# Mutations in a minibinder against CbpM

The target is the chaperone modulatory protein CbpM from Methylococcales.

Target sequence: MLQEKVFTGVILDENFRITLVEVCRIFEVSAERVIELVDQGVLEPQGGPEPTQWWFDAVAFERLRTALRLAQDLGVNPPGAALVLDLLEELRRTRR

Starting binder sequence: SRSDRRYAAFYALMNAAGAEISRIKQEARAAAGTGGTGELTPEARATIARIRAEMDEKLRRFAEEMEEEERERRRRRQ

Predicted structure:
Amino acid sequence: MLQEKVFTGVILDENFRITLVEVCRIFEVSAERVIELVDQGVLEPQGGPEPTQWWFDAVAFERLRTALRLAQDLGVNPPGAALVLDLLEELRRTRR
Amino acid sequence: SRSDRRYAAFYALMNAAGAEISRIKQEARAAAGTGGTGELTPEARATIARIRAEMDEKLRRFAEEMEEEERERRRRRQ
Repeated sequence: MLQEKVFTGVILDENFRITLVEVCRIFEVSAERVIELVDQGVLEPQGGPEPTQWWFDAVAFERLRTALRLAQDLGVNPPGAALVLDLLEELRRTRR
Repeated sequence: SRSDRRYAAFYALMNAAGAEISRIKQEARAAAGTGGTGELTPEARATIARIRAEMDEKLRRFAEEMEEEERERRRRRQ
């Protein structure tokens, strides 16, 4: 079990952490936009209850990146993005 | 072009479905403010499950169509 985790590189993914401020800088979006995405279930932050205490793992980062592209390219709103992302993840789990 | 319109139409359906689910959840939250529990009723949960199942079916069909079109495009380029 432990040897498989080490050899698959899963440990490196556990170290990815990015704050709300960093997210806003990287994606050039307002904190209010990210807070809306959290409220709608697009992102799940880690850390404390206040936005200044949040951090995001690699999964949340990729969900955010995808949600923003869906909004920009296809006009998908936050509730729609939450649904699409959830369904795509389910699709990957059940397809071979 | 044609491909862009197909993507736009598909994601418009996803927007509408997502908005409806959000409205159902917000109605339950509003009920909590008037003395209700705020929890989804069995009827609301069934409605949300039906919407998600329908959208899941549409997504699977859309994905299969896009993969088939991509394979055909690659063949024509070889």

All structures and binding outcomes here come from computational prediction, and none has been measured.

## Variant 1: Ala17Trp and Leu59Met

Together, Ala17Trp and Leu59Met are predicted to hurt binding badly. In the parent sequence (the best design so far), Ala17 on helix 1 grazes target Leu83, and Leu59 on helix 2 rests against target Leu87 and Leu88. The variant cannot be placed reliably on CbpM, so its contacts are unknown. Tryptophan may be too bulky here, but either mutation could be responsible.

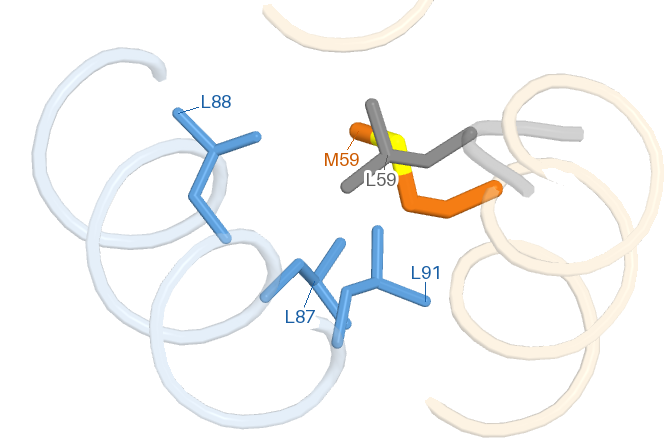
Leu59Met beside target Leu87, Leu88 and Leu91, with the old side chain gray, the new one orange and target residues blue. These views use one predicted model apiece and draw its polar contacts as dashes; the text follows the consensus of the predictions, so the two can differ.

## Variant 2: Gln26Asn and Met55Leu

As far as modelled binding goes, Gln26Asn with Met55Leu is highly detrimental. Binder Gln26 originally brushes target Gln40, while Met55 lies against target Leu83. Both swaps look conservative, yet no dependable complex emerges. Branched leucine might fit less well than flexible methionine, though the pair does not isolate that effect.

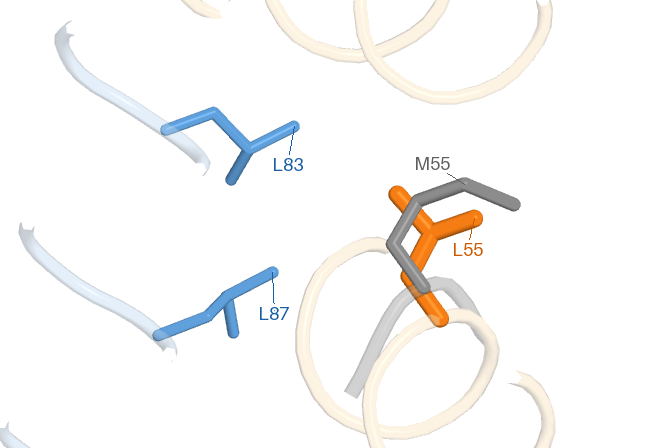
Met55Leu with target Leu83 and Leu87.

## Variant 3: Tyr7Lys

The Tyr7Lys mutation boosts predicted affinity and enters the parent sequence. On helix 1, the tyrosine only skims target Leu74, and the lysine makes no consistent target contact in this model. The contacts therefore do not explain the gain.

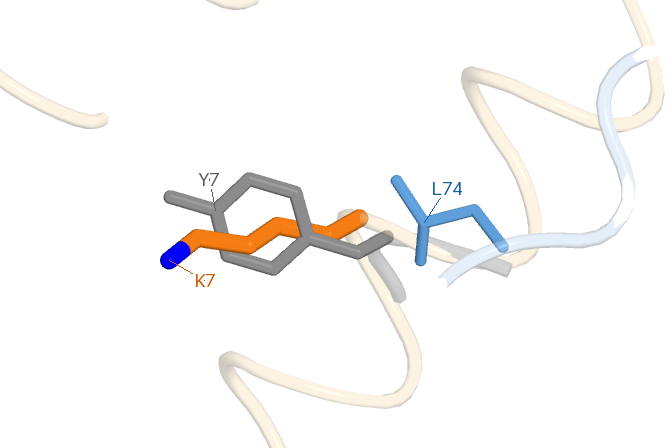
Tyr7Lys with target Leu74.

## Variant 4: Tyr11Phe and Asp56Arg

With Tyr11Phe and Asp56Arg, binding is expected to increase, and both are carried forward. Without the hydroxyl, the binder's ring still meets target Leu70, Leu74 and Val76, though no longer Val84. On helix 2, Asp56 hardly reaches target Leu87, whereas Arg56 lies against it and forms a salt bridge with target Glu90.

Replacing a negative charge with a positive one near a glutamate plausibly helps, but the credit cannot be divided. The gain comes despite binder Leu59 losing target Leu91 and binder Arg60 losing its hydrogen bond to target Thr94.

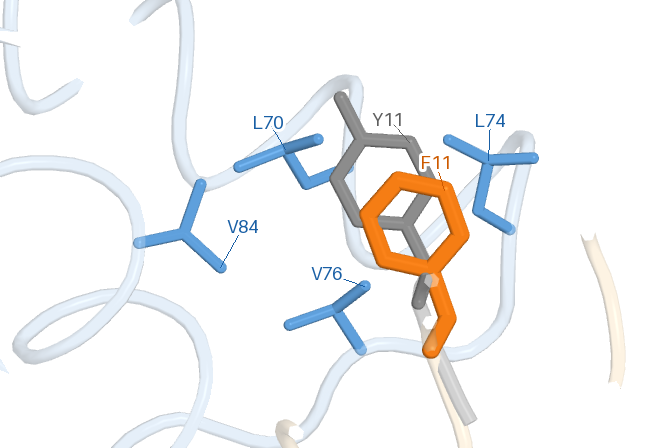
Tyr11Phe among target Leu70, Leu74, Val76 and Val84.

## Variant 5: Met14Tyr and Gly18Trp

Met14Tyr plus Gly18Trp probably makes a far worse binder, according to the prediction. In the parent sequence, Met14 sits on target Leu83 and Val84, and Gly18 just reaches target Pro79, Gly80 and Leu83. The variant has no trustworthy bound arrangement. Glycine lets helices approach closely, so two large rings may simply crowd this spot.

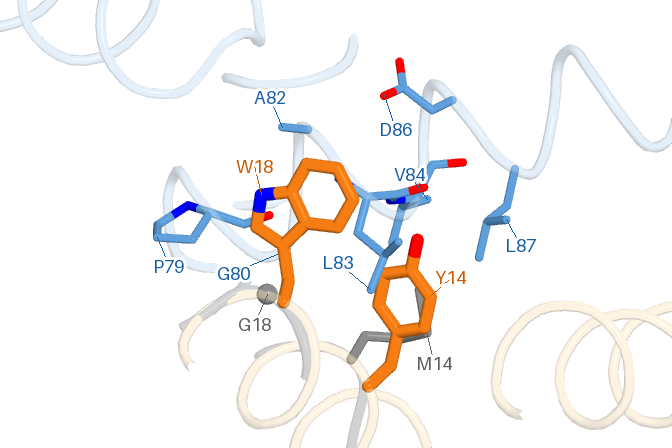
Met14Tyr and Gly18Trp laid onto the earlier design's pose, near target Pro79, Gly80, Leu83, Val84 and Leu87.

## Variant 6: Phe11Met

Evaluated alone, Phe11Met sharply hurts computed binding. The methionine keeps target Leu74 and Val76 but misses Leu70, and target Leu91 trades contact with binder Arg60 for binder Leu59. A flexible chain may fill this hydrophobic patch less well than a ring, although these modest contact changes hardly account for so large a drop.

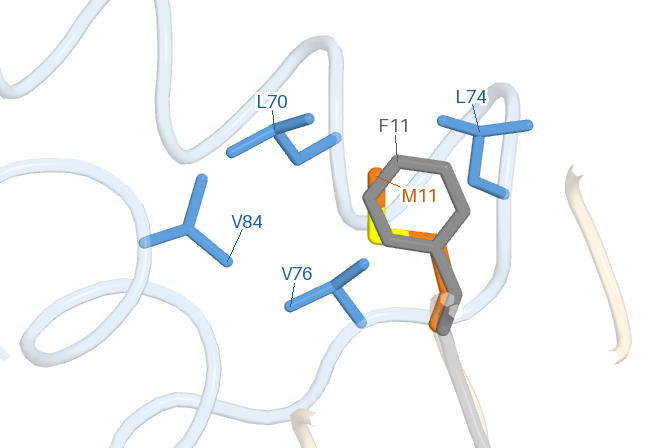
Phe11Met among target Leu70, Leu74, Val76 and Val84.

## Variant 7: Phe11Leu and Met14Phe

For predicted binding, Phe11Leu with Met14Phe is about neutral, so the parent sequence stays. Binder Leu11 holds target Leu74 and Val76 and, like methionine, loses Leu70. Meanwhile, binder Phe14 adds target Leu87 to Leu83 and Val84, and binder Leu59 picks up target Val84 and Leu91. The extra packing may offset a cost at position 11, or leucine may simply be tolerated there.

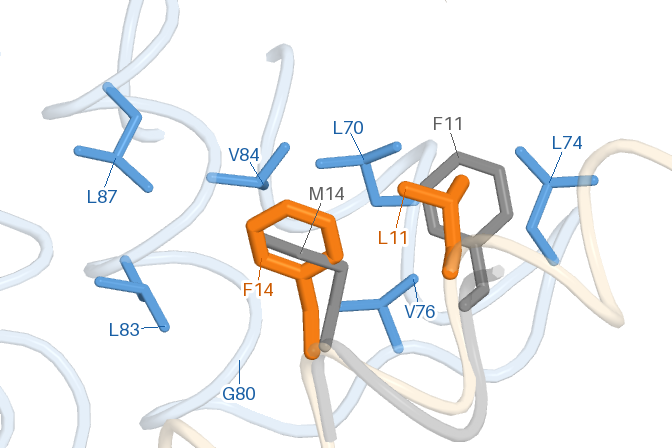
Phe11Leu and Met14Phe with target Leu70, Leu74, Val76, Leu83, Val84 and Leu87.

## Variant 8: Phe11Tyr and Arg52Met

The Phe11Tyr and Arg52Met mutations compromise modelled affinity. Restoring the binder's tyrosine regains target Val84. Binder Met52 settles against target Leu83 and Leu87, but gives up arginine's salt bridges to target Asp86 and Glu90. Binder Ile21 also loses target Leu83, among other shifts. The missing charge pairs are a reasonable suspect, though the returning hydroxyl could contribute.

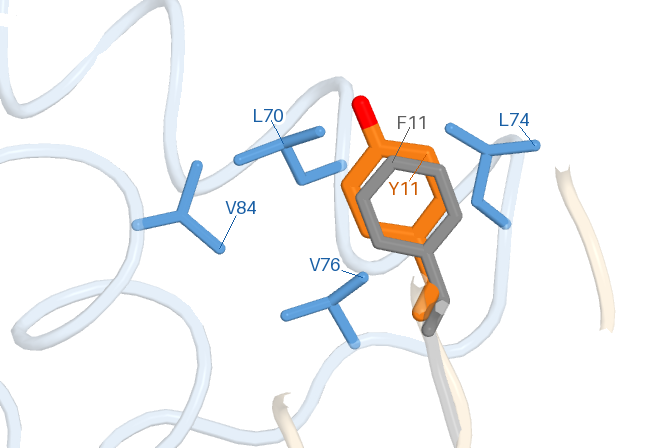
Phe11Tyr among target Leu70, Leu74, Val76 and Val84.

## Variant 9: Ala8Arg and Ala63Leu

Once Ala8Arg and Ala63Leu are introduced, binding is expected to rise, and both join the parent sequence. Binder Ala8 has no regular target partner, while the longer arginine reaches target Leu74. Binder position 63 goes from grazing target Leu91 to grazing both Leu88 and Leu91. Binder Arg56 and Leu59 also gain packing against target Leu91. Better coverage at either end of the interface could explain the improvement.

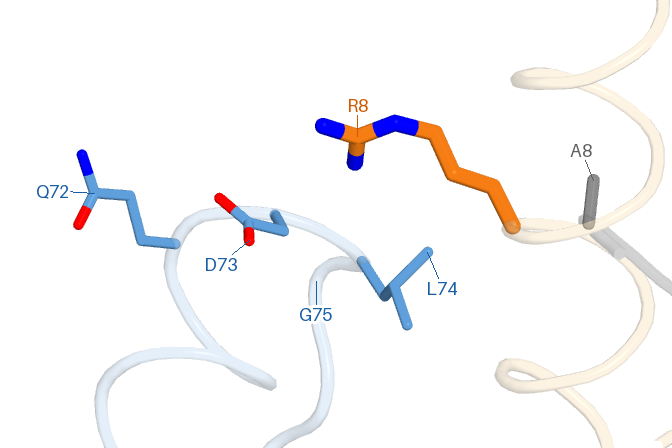
Ala8Arg beside target Gln72, Asp73, Leu74 and Gly75.

## Variant 10: Asn15Gln

The prediction marks Asn15Gln as probably a worse binder. Binder Asn15 hydrogen-bonds to the backbone of Gly75 and Asn77 in a target loop. Glutamine still lies against target Val76 and Asn77 but keeps only the Asn77 bond. Its extra methylene likely puts the amide out of register with the loop. Binder Lys7, which touches target Leu74 in the current parent sequence, also loses that contact.

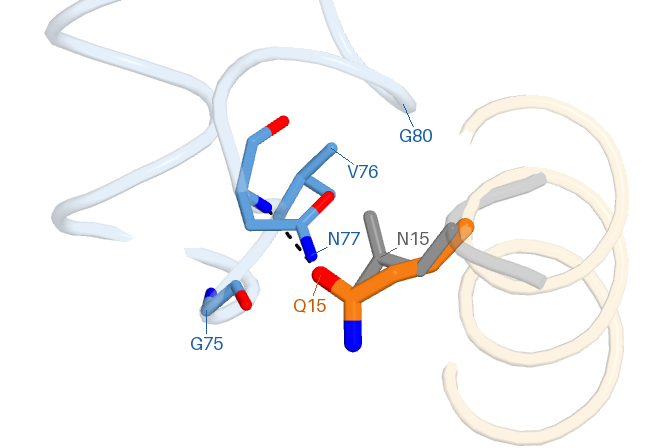
Asn15Gln with target Gly75, Val76, Asn77 and Gly80.

## Variant 11: Asn15Gln and Arg52Lys

Evaluated together, Asn15Gln and Arg52Lys hurt predicted binding. Binder Gln15 again lacks the bond to target Gly75 and now loses Val76 too, while binder Lys7 again leaves target Leu74. Binder Lys52 touches target Leu83 and keeps the salt bridge to Asp86, but not to Glu90. Since glutamine is unfavorable alone, the lysine's own effect is unclear.

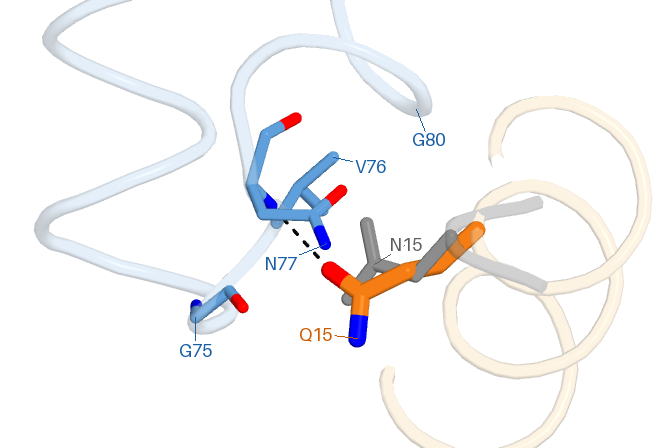
Asn15Gln in the double mutant, with target Gly75, Val76, Asn77 and Gly80.

## Variant 12: Ser22Phe and Arg60Tyr

In terms of computed binding, Ser22Phe with Arg60Tyr is detrimental. Binder Ser22 hydrogen-bonds to target Gln40 and nestles against Pro79, whereas phenylalanine merely leans on Gln40. Binder Tyr60 retains arginine's contact with target Leu91. Elsewhere, binder Arg8 and Arg56 lose target Leu74 and Leu91, respectively. Losing the small polar serine seems the likelier cause, although neither mutation is tested alone.

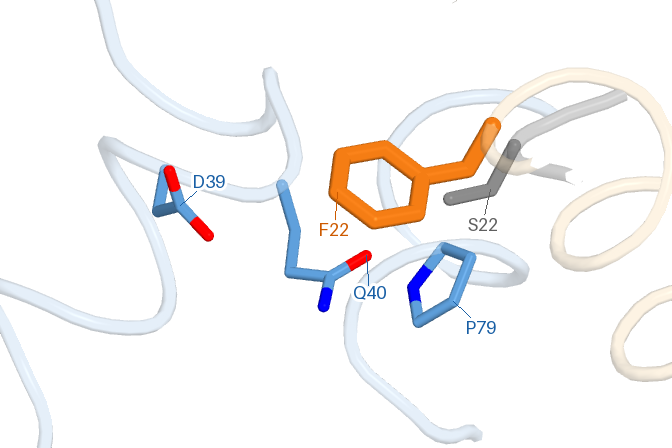
Ser22Phe near target Asp39, Gln40 and Pro79.

## Variant 13: Arg8Lys

The Arg8Lys mutation leaves predicted affinity about unchanged and is not adopted. Both side chains rest against target Leu74. Each offers a long aliphatic stem with a positive tip, which may be why they are interchangeable here.

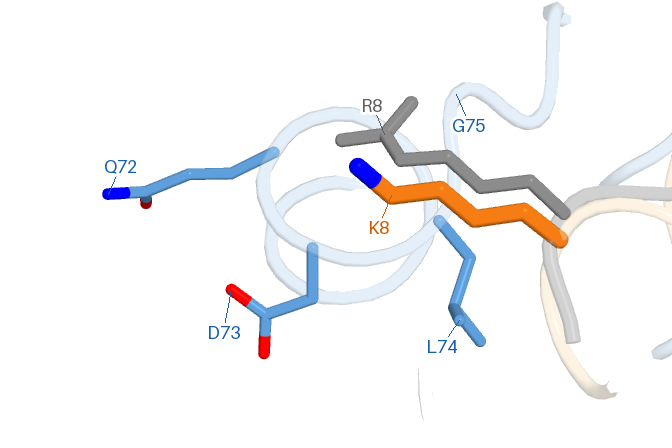
Arg8Lys beside target Gln72, Asp73, Leu74 and Gly75.

## Variant 14: Met14Leu

With Met14Leu, binding is expected to stay level, so Met14 remains. Leucine keeps target Leu83 and Val84 and adds Val76 and Gly80. Binder Asn15 gains a backbone hydrogen bond to target Asn77, and binder Leu59 reaches target Val84. However, binder Lys7 and Arg8 lose target Leu74, and binder Phe11 loses target Val84, so gains and losses may cancel.

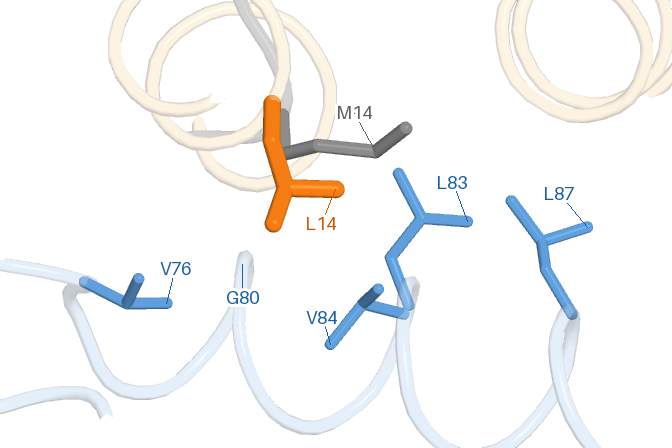
Met14Leu among target Val76, Gly80, Leu83, Val84 and Leu87.

## Variant 15: Gly36Ser and Arg56Lys

Gly36Ser with Arg56Lys is probably a neutral change in modelled binding, and neither is kept. Position 36 lies in a binder loop, without lasting target contact before or after. Binder Lys56 preserves packing against target Leu87 and Leu91 and the salt bridge to Glu90. It lacks arginine's hydrogen bond to target Thr94, suggesting that bond is dispensable.

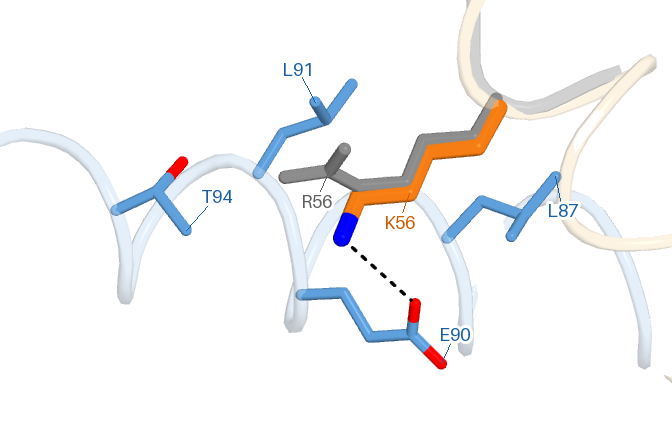
Arg56Lys with target Leu87, Glu90, Leu91 and Thr94.

## Variant 16: Phe11Val and Leu59Phe

Phe11Val and Leu59Phe together neither help nor hurt predicted binding, leaving the parent sequence in place. Binder Phe11 now contacts target Leu74, Val76 and Val84, and valine keeps the first two. Binder Phe59 covers the same target Leu87, Leu88 and Leu91 as leucine. Binder Lys7, Arg8 and Ile21 lose their packing contacts. The larger residue at 59 might compensate for the smaller one at 11, but the contacts do not establish this.

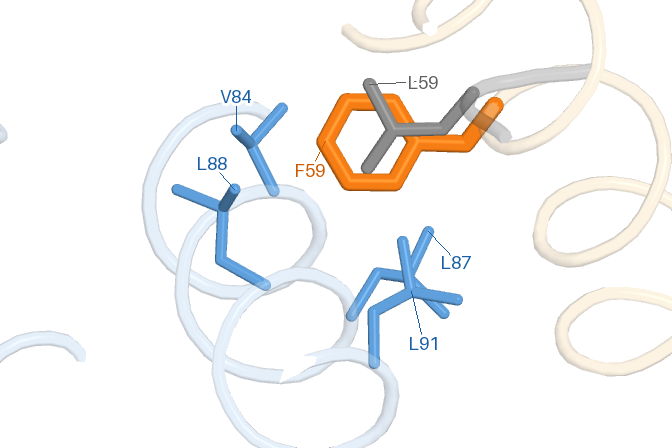
Leu59Phe with target Val84, Leu87, Leu88 and Leu91.

## The final design

The overall best is variant 9, carrying Tyr7Lys, Ala8Arg, Tyr11Phe, Asp56Arg and Ala63Leu. It is predicted to bind far better than the starting design, and its interface is modelled with confidence.

Final binder sequence: SRSDRRKRAFFALMNAAGAEISRIKQEARAAAGTGGTGELTPEARATIARIRAEMREKLRRFLEEMEEEERERRRRRQ

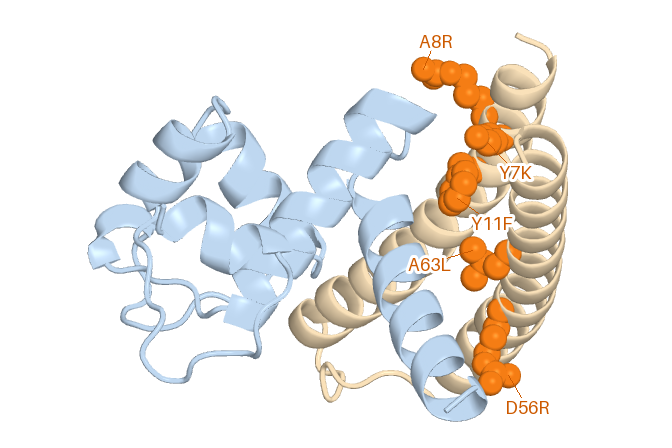
The whole final complex, with the target pale blue, the binder pale orange and side chains that differ from the start as orange spheres.

## What CbpM wants from a binder

The predictions favor a hydrophobic face built from both binder helices. Binder Phe11 covers target Leu74, Val76 and Val84; binder Met14, Ile21 and Met55 gather around target Leu83; and binder Leu59 meets target Leu87, Leu88 and Leu91. Leucine also serves at 14. A ring at 11 is not essential, since leucine and valine are tolerated, though each is seen only alongside a new phenylalanine elsewhere.

Around that face, the models favor binder Asn15 for bonding to the target's loop backbone, and probably Ser22 for target Gln40. Paired mutations suggest keeping positive charges opposite target Asp86 and Glu90, with arginine at binder position 52 and arginine or lysine at 56. Near target Leu74, lysine is preferred to tyrosine at binder position 7, and either arginine or lysine fits at 8.

The clearest binder mutations to avoid, on these predictions, are Phe11Met and Asn15Gln, each unfavorable alone. Large aromatics at 17, 18 or 22, removing the charge at 52, and Gln26Asn with Met55Leu also warrant caution, although that evidence comes only from double mutants.